Designing a minibinder for a Bartonella MarR family regulator

The target is a MarR family winged helix-turn-helix transcriptional regulator from an unclassified Bartonella, or possibly one domain of it.

Target sequence: MNKNINPMSSFAISLFRAHQALMDCGEAIANKHDMSAARWKFLGALALAQAPLTVPQIAQDMGLTRQAVQRLADEMNELLYVEVHINPIHKRSKLYSLTRLGEELYNRINDDWLKIAEQLQAKFSPQEVSQSINNLDKFCKAFEDLAK

Starting binder sequence: QLDRVRKLLEGENGEEVMLMLLYFLRIVEDGDEDDDADDEEAAELARFVRSLNRDEREELREILREYWRRKRRQ

Computed backbone of the complex, before any changes:
Amino acid sequence: MNKNINPMSSFAISLFRAHQALMDCGEAIANKHDMSAARWKFLGALALAQAPLTVPQIAQDMGLTRQAVQRLADEMNELLYVEVHINPIHKRSKLYSLTRLGEELYNRINDDWLKIAEQLQAKFSPQEVSQSINNLDKFCKAFEDLAK
Amino acid sequence: QLDRVRKLLEGENGEEVMLMLLYFLRIVEDGDEDDDADDEEAAELARFVRSLNRDEREELREILREYWRRKRRQ
């Protein structure tokens, strides 16, 4: 290379491109099921949870605002994909979980993702995937440390 | 002291106990001092959760996850 671009700048540019490609793929998958990527992400948070979750917890887990999550929860509850658990003592202790219909929807969307994941597995060795994960974790940790 | 939680979860109102404990765990994690507990049972659970250290709160979360998983199998 005759140009001296910093390798970490090249890594960051590649990361942004990869992130956008993944988001576009996720939107395309979700749209086949009349869902947005945001709705799929919301269903995923509840599907992978081991207990009912509050709106603040879902927002923290998904990196979304509480307002966005509340809107998603209301929409998905109206569509019968999500159920609300109301604490009779504290109305603010609303918690959410998937209905059976919501679990079935998530599984259908996830099955389409798994077809893509199988195609990706054909392009990468397990060692390449593992090393990529390690490099991304190091990158995230380094930025967290530098922000202190 | 967590044995009492297991007994409460086995009772008739186990799901409501779980929901209250999940709520109070969130309040403690966020540092919010107001729990708005009007019911004596809810106030007792709030005081119980506030008395737990970090490791005990994580153990409580695991108990609640096991309860939820078992209930969903039914």
């Amino acid at each position: 290379m005759n140009k001296n671009i910093n390798p970490m700048s090249s890594f960051a540019i590649s990361l942004f491109r990869a992130h956008q490609a993944l988001m576009d793929c996720g939107e395309a998958i979700a749209n086949k099921h009349d869902m947005s990527a945001a709705r799929w992400k919301f269903l995923g948070a509840l599907a992978l949870a081991q207990a009912p979750l509050t709106v603040p917890q879902i927002a923290q887990d998904m990196g979304l605002t509480r307002q966005a999550v509340q809107r998603l929860a209301d929409e998905m509850n109206e569509l019968l994909y999500v159920e609300v658990h109301i604490n009779p003592i504290h109305k603010r202790s609303k918690l959410y979980s998937l209905t059976r219909l919501g679990e079935e929807l998530y599984n259908r969307i996830n099955d389409d993702w798994l077809k893509i994941a199988e195609q990706l597995q054909a392009k990468f060795s397990p060692q390449e995937v593992s090393q990529s994960i390690n490099n991304l974790d190091k990158f995230c940790k380094a930025f967290e440390d530098l922000a202190k | 002291q967590l044995d009492r939680v297991r007994k409460l979860l086995e009772g008739e109102n186990g799901e409501e106990v779980m929901l209250m404990l999940l709520y109070f765990l969130r309040i403690v994690e966020d540092g919010d001092e107001d729990d708005d507990a009007d019911d004596e049972e809810a106030a007792e659970l709030a005081r119980f959760v506030r008395s737990l250290n970090r490791d005990e709160r994580e153990e409580l979360r695991e108990i609640l996850r096991e309860y939820w998983r078992r209930k969903r199998r039914q």

Every structure and every effect on binding described here comes from computational prediction, with nothing measured.

1. Assume Leu19→Val is introduced into the binder's second helix. The starting design, our current lead, has no reliable placement on the target, so Leu19 has no known partners. Is binding predicted to drop? No, it is predicted to stay about level. Valine is shorter and still hydrophobic, and the variant remains without a settled position. The lead is unchanged.

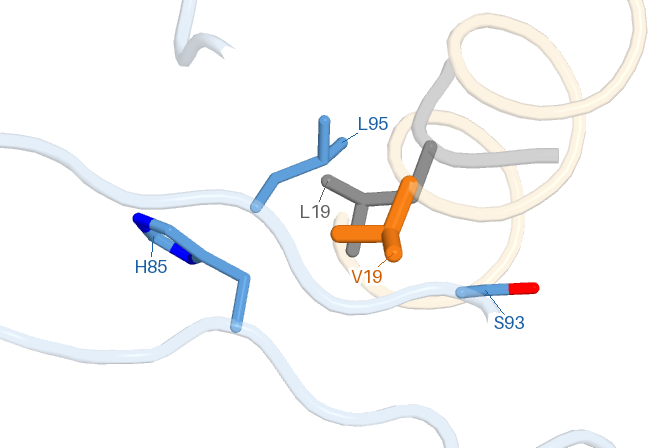
Leu19→Val near target His85, Ser93 and Leu95, with the old side chain gray, the new one orange and target residues blue. Only one of the repeated predictions is pictured each time, with dashes for its possible hydrogen bonds; the text follows the consensus of the predictions, so the two can differ.

2. Binder Asp35 lies in a loop and Trp68 in the fourth helix, neither with established contacts. Does Asp35→Asn + Trp68→Glu compromise predicted binding relative to the current lead? No, it roughly matches it. Neutralizing one acid and replacing an aromatic ring with another acid leaves the placement uncertain, and neither mutation is kept.

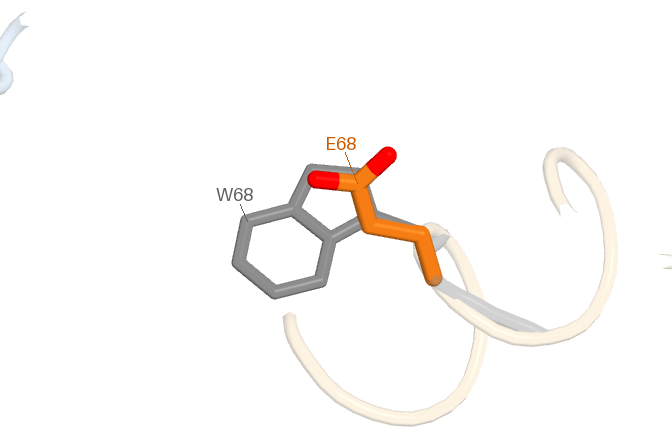
Trp68→Glu, with the earlier binder superimposed on the new pose and no target residue near enough to draw.

3. Is predicted binding impaired by Asp34→Trp, at a binder loop position with no assignable partner? No, it is essentially preserved. Tryptophan offers a broad surface for packing, but no dependable complex forms around it. The starting design remains the lead.

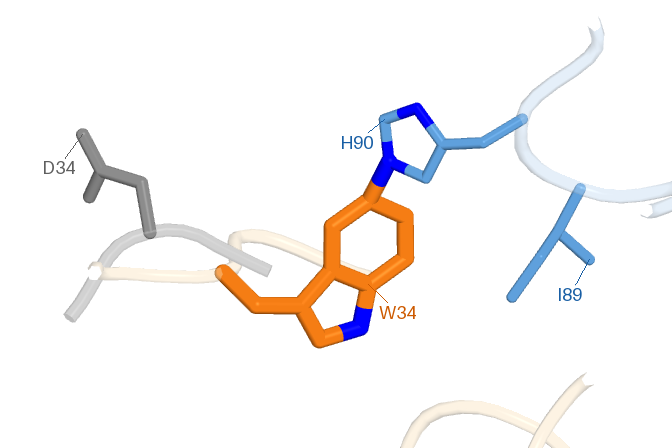
Asp34→Trp near target Ile89 and His90, with the earlier binder superimposed on the new pose.

4. Binder Leu22, in the second helix, also has no defined contacts. Does Leu22→Glu raise, lower or preserve predicted binding? It lowers it, and the mutation is dropped. A charge may be unwelcome at this hydrophobic position, although neither design is placed well enough to show why.

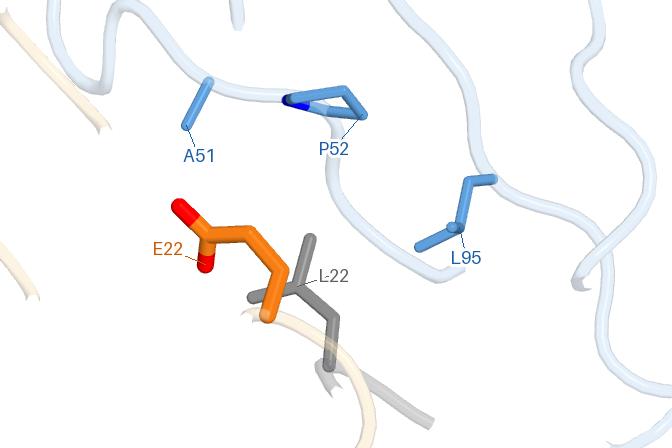
Leu22→Glu near target Ala51, Pro52 and Leu95.

5. Does Leu19→Phe + Ala42→Ile, enlarging residues of unknown contacts in the binder's second and third helices, bring about stronger predicted binding? No, it about matches the current lead. The extra hydrophobic bulk does not settle the binder onto the target, and the pair is set aside.

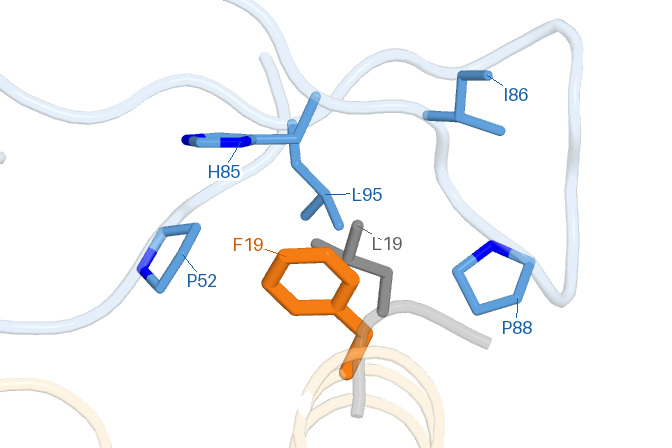
Leu19→Phe near target Pro52, His85, Ile86, Pro88 and Leu95.

6. Suppose you are deciding whether to order Ile27→Ala + Asp32→Thr, which alters the binder's second helix and the following loop, where contacts are still undefined. Is it predicted to bind better or worse than the current lead? Better, and it becomes the lead. A credible interface appears, with binder Leu19, Met20 and Phe24 against the target's Pro88 and Ile89 loop. Neither new residue touches the target consistently, so the effect is probably indirect, perhaps through the binder's own packing or charge. Their separate contributions are unknown.

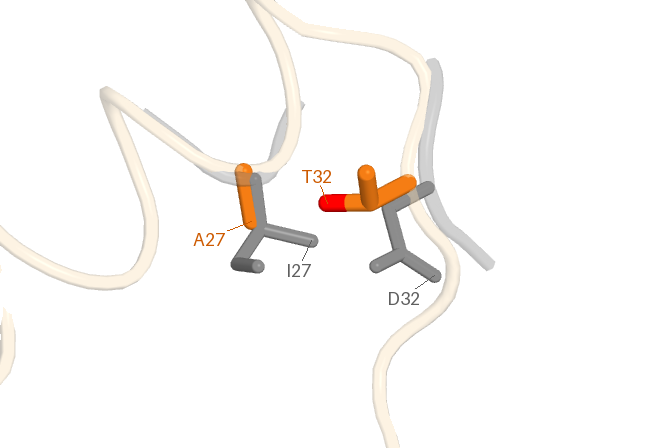
Ile27→Ala + Asp32→Thr, with the earlier binder superimposed on the new pose and no target residue within drawing range.

7. Binder Leu19 rests against target Pro52, Pro88 and Leu95, and binder Met20 against Pro88 and Ile89. In the binder's fourth helix, Arg65 hydrogen-bonds to target Gln50. Assume Leu19→Phe + Met20→Leu + Arg65→Lys is introduced. Is binding predicted to drop? Yes, and the placement becomes unreliable, so the lead stands. Leucine may fit less easily than flexible methionine, or lysine may miss arginine's hydrogen bond, but none of the three mutations can be singled out.

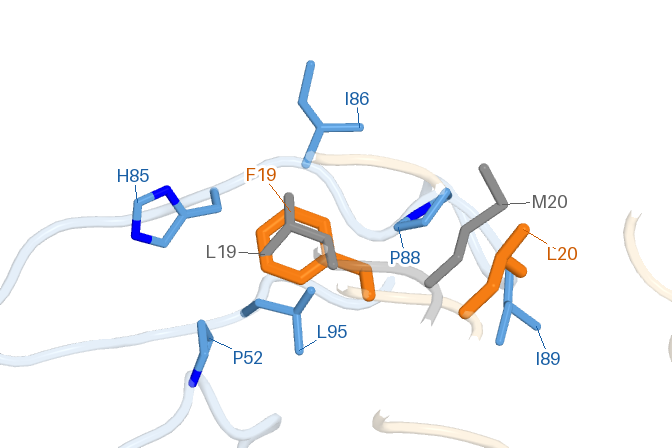
Leu19→Phe + Met20→Leu near target Pro52, His85, Pro88, Ile89 and Leu95.

8. Arg26, on the binder's second helix, lies against target Gln57 and forms a salt bridge with Asp61. Does Arg26→Lys compromise predicted binding? No, it is about the same. Lysine retains both contacts and adds target Leu53, while binder Asp30 now sits near the like-charged target Asp61. Either long, positive side chain seems able to serve here. The lead keeps arginine.

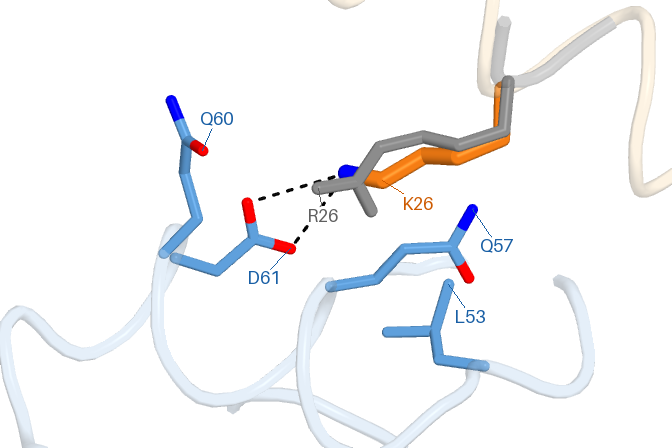
Arg26→Lys with target Leu53, Gln57, Gln60 and Asp61.

9. Along the binder's second helix, Leu19 meets target Pro52, Pro88 and Leu95, Phe24 meets Ile89, and Asp30 only grazes Gln60. Is predicted binding impaired by Leu19→Phe + Phe24→Leu + Asp30→Gln? Yes, and the variant is discarded. It has no trustworthy pose, so contacts cannot explain the loss. The result counts against this combination without establishing that any one mutation is harmful.

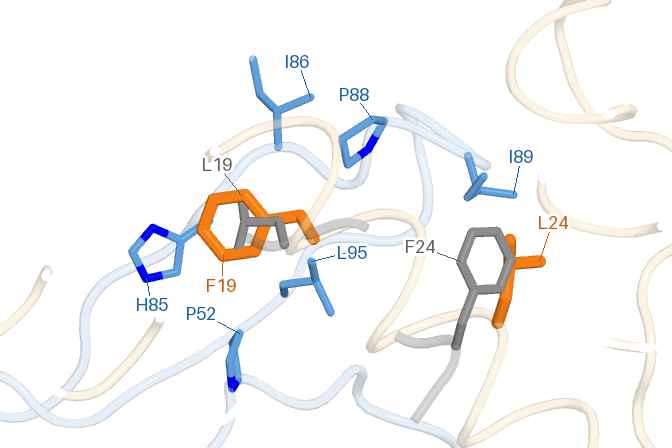
Leu19→Phe + Phe24→Leu near target Pro52, His85, Pro88, Ile89 and Leu95.

10. Binder Leu22 covers target Ala51 and Pro52, next to the patch of Pro52, Pro88 and Leu95 under binder Leu19. Does Leu19→Phe + Leu22→Ala raise, lower or preserve predicted binding? It roughly preserves it. Phe19 keeps the leucine's partners and reaches target His85, whereas Ala22 only brushes Ala51. Packing gained at one position may offset packing lost at the other. The lead stays as it is.

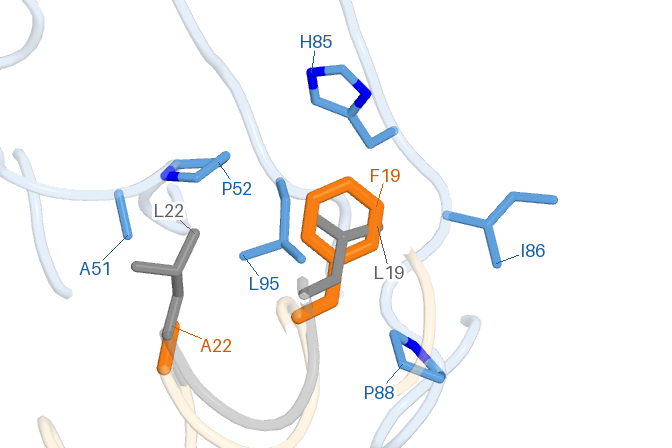
Leu19→Phe + Leu22→Ala with target Ala51, Pro52, His85, Pro88 and Leu95.

11. Binder Arg26 contacts target Gln57 and Asp61, binder Asp30 grazes Gln60, and Val49 in the binder's third helix has no lasting target contact. Does Arg26→Lys + Asp30→Gln + Val49→Ile bring about stronger predicted binding? Yes, and all three are carried forward. Lys26 keeps the salt bridge and adds target Leu53. Gln30 nestles against target Gln57 and Gln60, hydrogen-bonding to the backbone of Gln57, to Asp61 and, through a backbone bond, to Gln60. Ile49 stays off the interface. Elsewhere, binder Tyr23 gains target Thr54 and Gln57, binder Arg72 pairs with Glu83, and binder Leu19 loses Pro52. Since Lys26 alone made little difference, a plausible explanation is that a neutral amide at position 30 bonds where an acid would be repelled by Asp61. Gln30 is not isolated, however, and it also appeared in the unsuccessful variant 9.

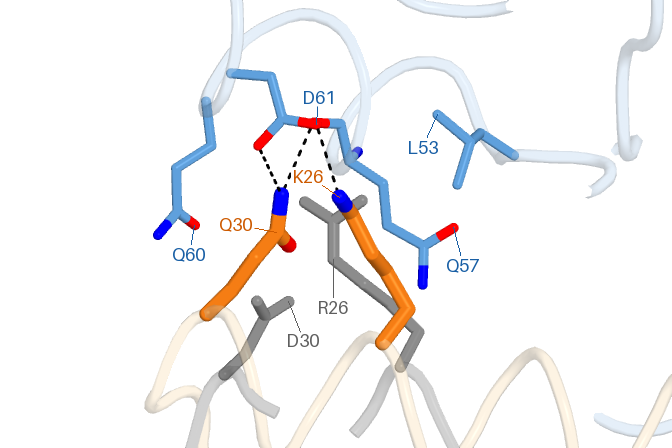
Arg26→Lys + Asp30→Gln with target Leu53, Gln57, Gln60 and Asp61.

12. On the binder's second helix, Glu16 leans on target Pro88, and Tyr23 sits among Thr54, Gln57, Ile89 and His90. If you are weighing an order for Glu16→Leu + Tyr23→Phe, should you expect better or worse binding than the current lead's? Much worse, with no dependable pose left, so both are rejected. Phenylalanine lacks the hydroxyl that may suit this partly polar site, but the loss of Glu16's charge could matter too.

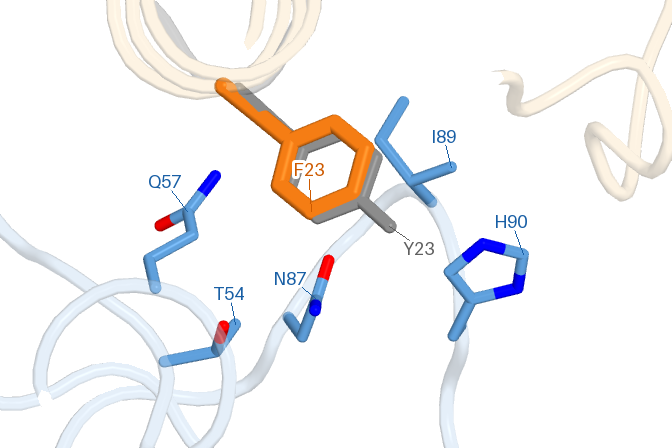
Tyr23→Phe near target Thr54, Gln57, Asn87, Ile89 and His90.

13. Binder Gln30 bonds to target Gln57, Gln60 and Asp61. In the binder's fourth helix, Trp68 lies against target Pro52, His85 and Ser97, while Arg72 forms salt bridges with Glu83 and Glu103 and hydrogen bonds with Ser97 and the Leu98 backbone. Assume Gln30→Thr + Trp68→Phe + Arg72→His is introduced. Is binding predicted to drop? Yes, sharply, and the placement is no longer credible. Threonine has less reach, phenylalanine less surface, and histidine is short and mostly uncharged, so several contacts may fail together. The lead is retained.

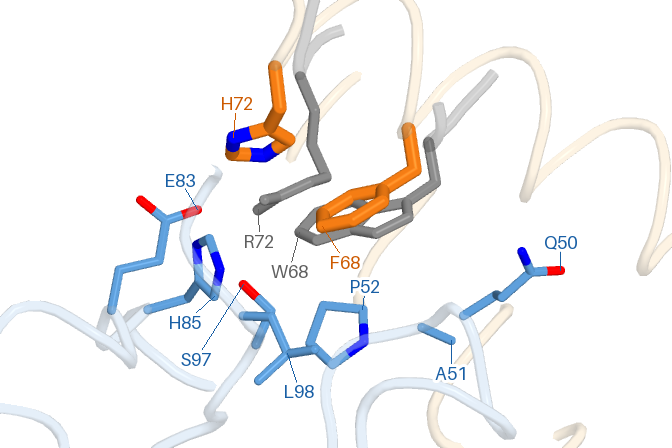
Trp68→Phe + Arg72→His near target Pro52, Glu83, His85, Ser97 and Leu98.

14. Binder Phe24, in the second helix, touches target Ile89. Does Phe24→Leu compromise predicted binding? No, it is an improvement and gives a new lead. Leucine still meets Ile89, as binder Ala42 now does, and binder Tyr23 adds packing with target Asn87 and a backbone hydrogen bond with Gln57. Binder Leu22 loses target Ala51, and binder Arg72 its bond to Ser97. The smaller side chain probably lets its neighbors settle closer to the target loop. This mutation earns the credit alone, although it did not rescue variant 9 on an earlier lead.

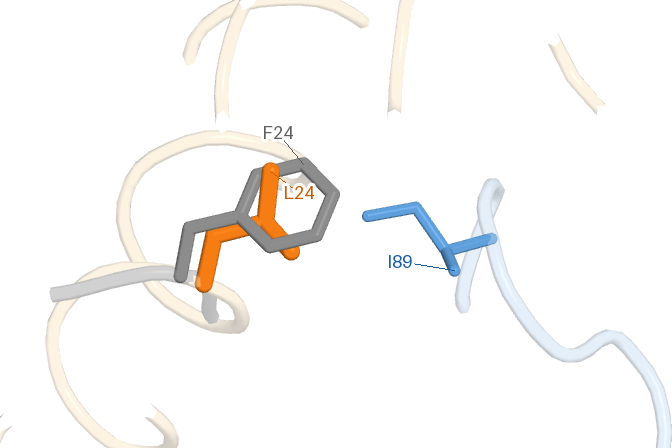
Phe24→Leu beside target Ile89.

15. Binder Leu19 now contacts target Pro88 and Leu95, while Arg57 in the binder's fourth helix has no persistent target partner. Is predicted binding impaired by Leu19→Phe + Arg57→Gln? Not at all; it is enhanced, and both mutations join the lead. Phe19 spans target Pro52, His85, Pro88 and Leu95, and the binder's Gln57 remains off the interface. The ring plausibly fills this largely nonpolar patch better. Yet earlier Phe19 variants were level or worse, so any benefit seems to depend on the surrounding sequence, and Arg57→Gln may contribute indirectly.

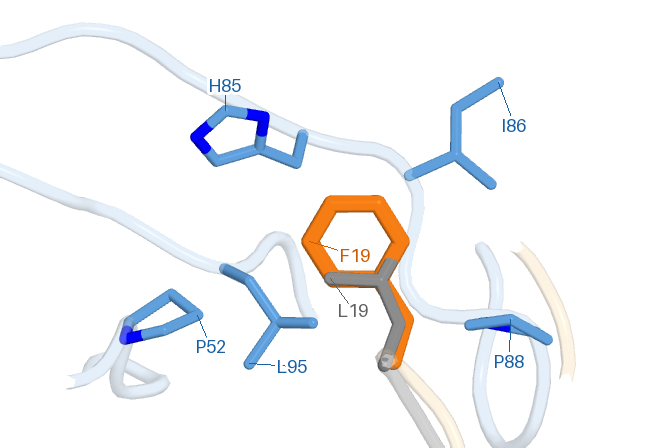
Leu19→Phe with target Pro52, His85, Ile86, Pro88 and Leu95.

16. Ala37, in a binder loop, skims target Ile89 and His90. Binder Arg72 bonds to the target's Leu98 backbone and pairs with Glu103, while neighboring Arg73 makes no regular contact. Does Ala37→Ile + Arg72→Lys + Arg73→Ala raise, lower or preserve predicted binding? It raises it, and the variant takes the lead. Lys72 keeps the salt bridge but loses the backbone bond, Ile37 only skims target Ile89, and Ala73 stays clear. These contacts do not explain the gain, though they suggest that charge matters more at position 72 than arginine's extra hydrogen bonding.

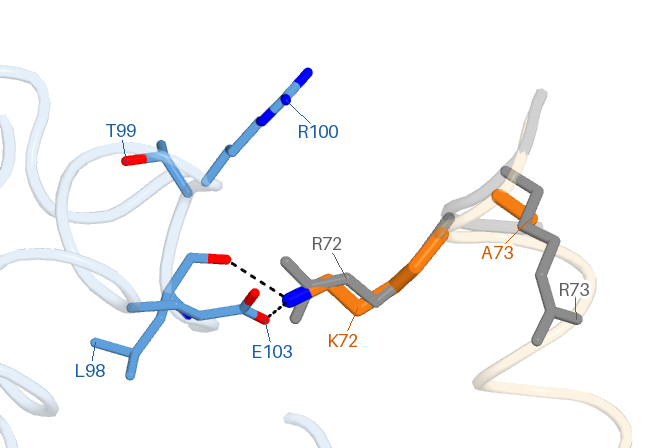
Arg72→Lys + Arg73→Ala near target Leu98, Thr99, Arg100 and Glu103.

17. Binder Lys26 contacts target Leu53, Gln57 and Asp61, and binder Gln30 bonds to Gln57, Gln60 and Asp61. Binder Arg65 lies along target Gln50 and hydrogen-bonds to the Ala49 backbone. Does Lys26→Thr + Gln30→Ser + Arg65→His bring about stronger predicted binding? No, it weakens greatly and the pose becomes uncertain, so none is kept. All three replacements are shorter and probably cannot span the same gaps, and threonine cannot form a salt bridge. How the loss divides among them is unknown.

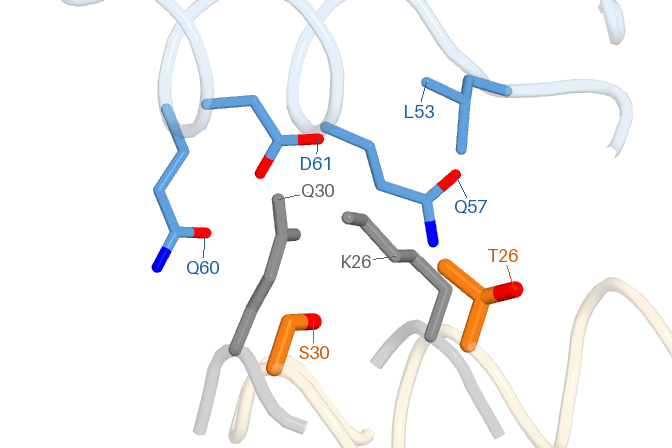
Lys26→Thr + Gln30→Ser near target Leu53, Gln57, Gln60 and Asp61.

The best design is variant 16, which has a confidently modelled interface and is predicted to bind far better than the start. It carries Leu19→Phe + Phe24→Leu + Arg26→Lys + Ile27→Ala + Asp30→Gln + Asp32→Thr + Ala37→Ile + Val49→Ile + Arg57→Gln + Arg72→Lys + Arg73→Ala.

Final binder sequence: QLDRVRKLLEGENGEEVMFMLLYLLKAVEQGTEDDDIDDEEAAELARFIRSLNRDEQEELREILREYWRRKKAQ

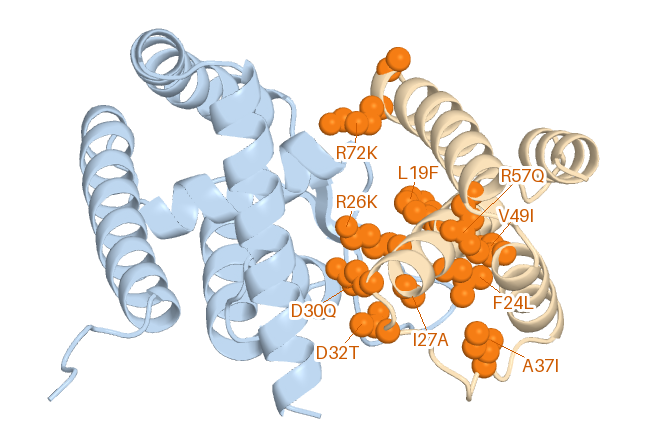
The final complex, with the target pale blue, the binder pale orange and side chains that differ from the start shown as orange spheres.

For this target, the predictions favor a binder whose second helix presents hydrophobic side chains to Pro52, Pro88, Ile89 and Leu95. Binder Phe19, Met20, Leu22 and Leu24 supply them, helped by Ala42, and leucine is preferred to phenylalanine at position 24. Binder Tyr23 bridges the target's Thr54 and Gln57 and its Asn87 to His90 loop, which binder Glu16 and Asp34 also touch.

Around target Gln57 and Asp61, the predictions favor long polar side chains: a positive one at binder position 26 and a neutral amide at 30. On the fourth helix, they favor Arg65 reaching target Ala49 and Gln50, Trp68 covering Ala51, Pro52, His85 and Ser97, and a long positive residue at 72 facing Glu103.

The predictions argue against glutamate at binder position 22, and suggest avoiding an acid beside target Asp61. They also disfavor shortening several of the polar contact residues at once, or replacing binder Glu16 and Tyr23 together with nonpolar residues. Most of these losses come from combined mutations, so they are firmer warnings about the combinations than about any single position.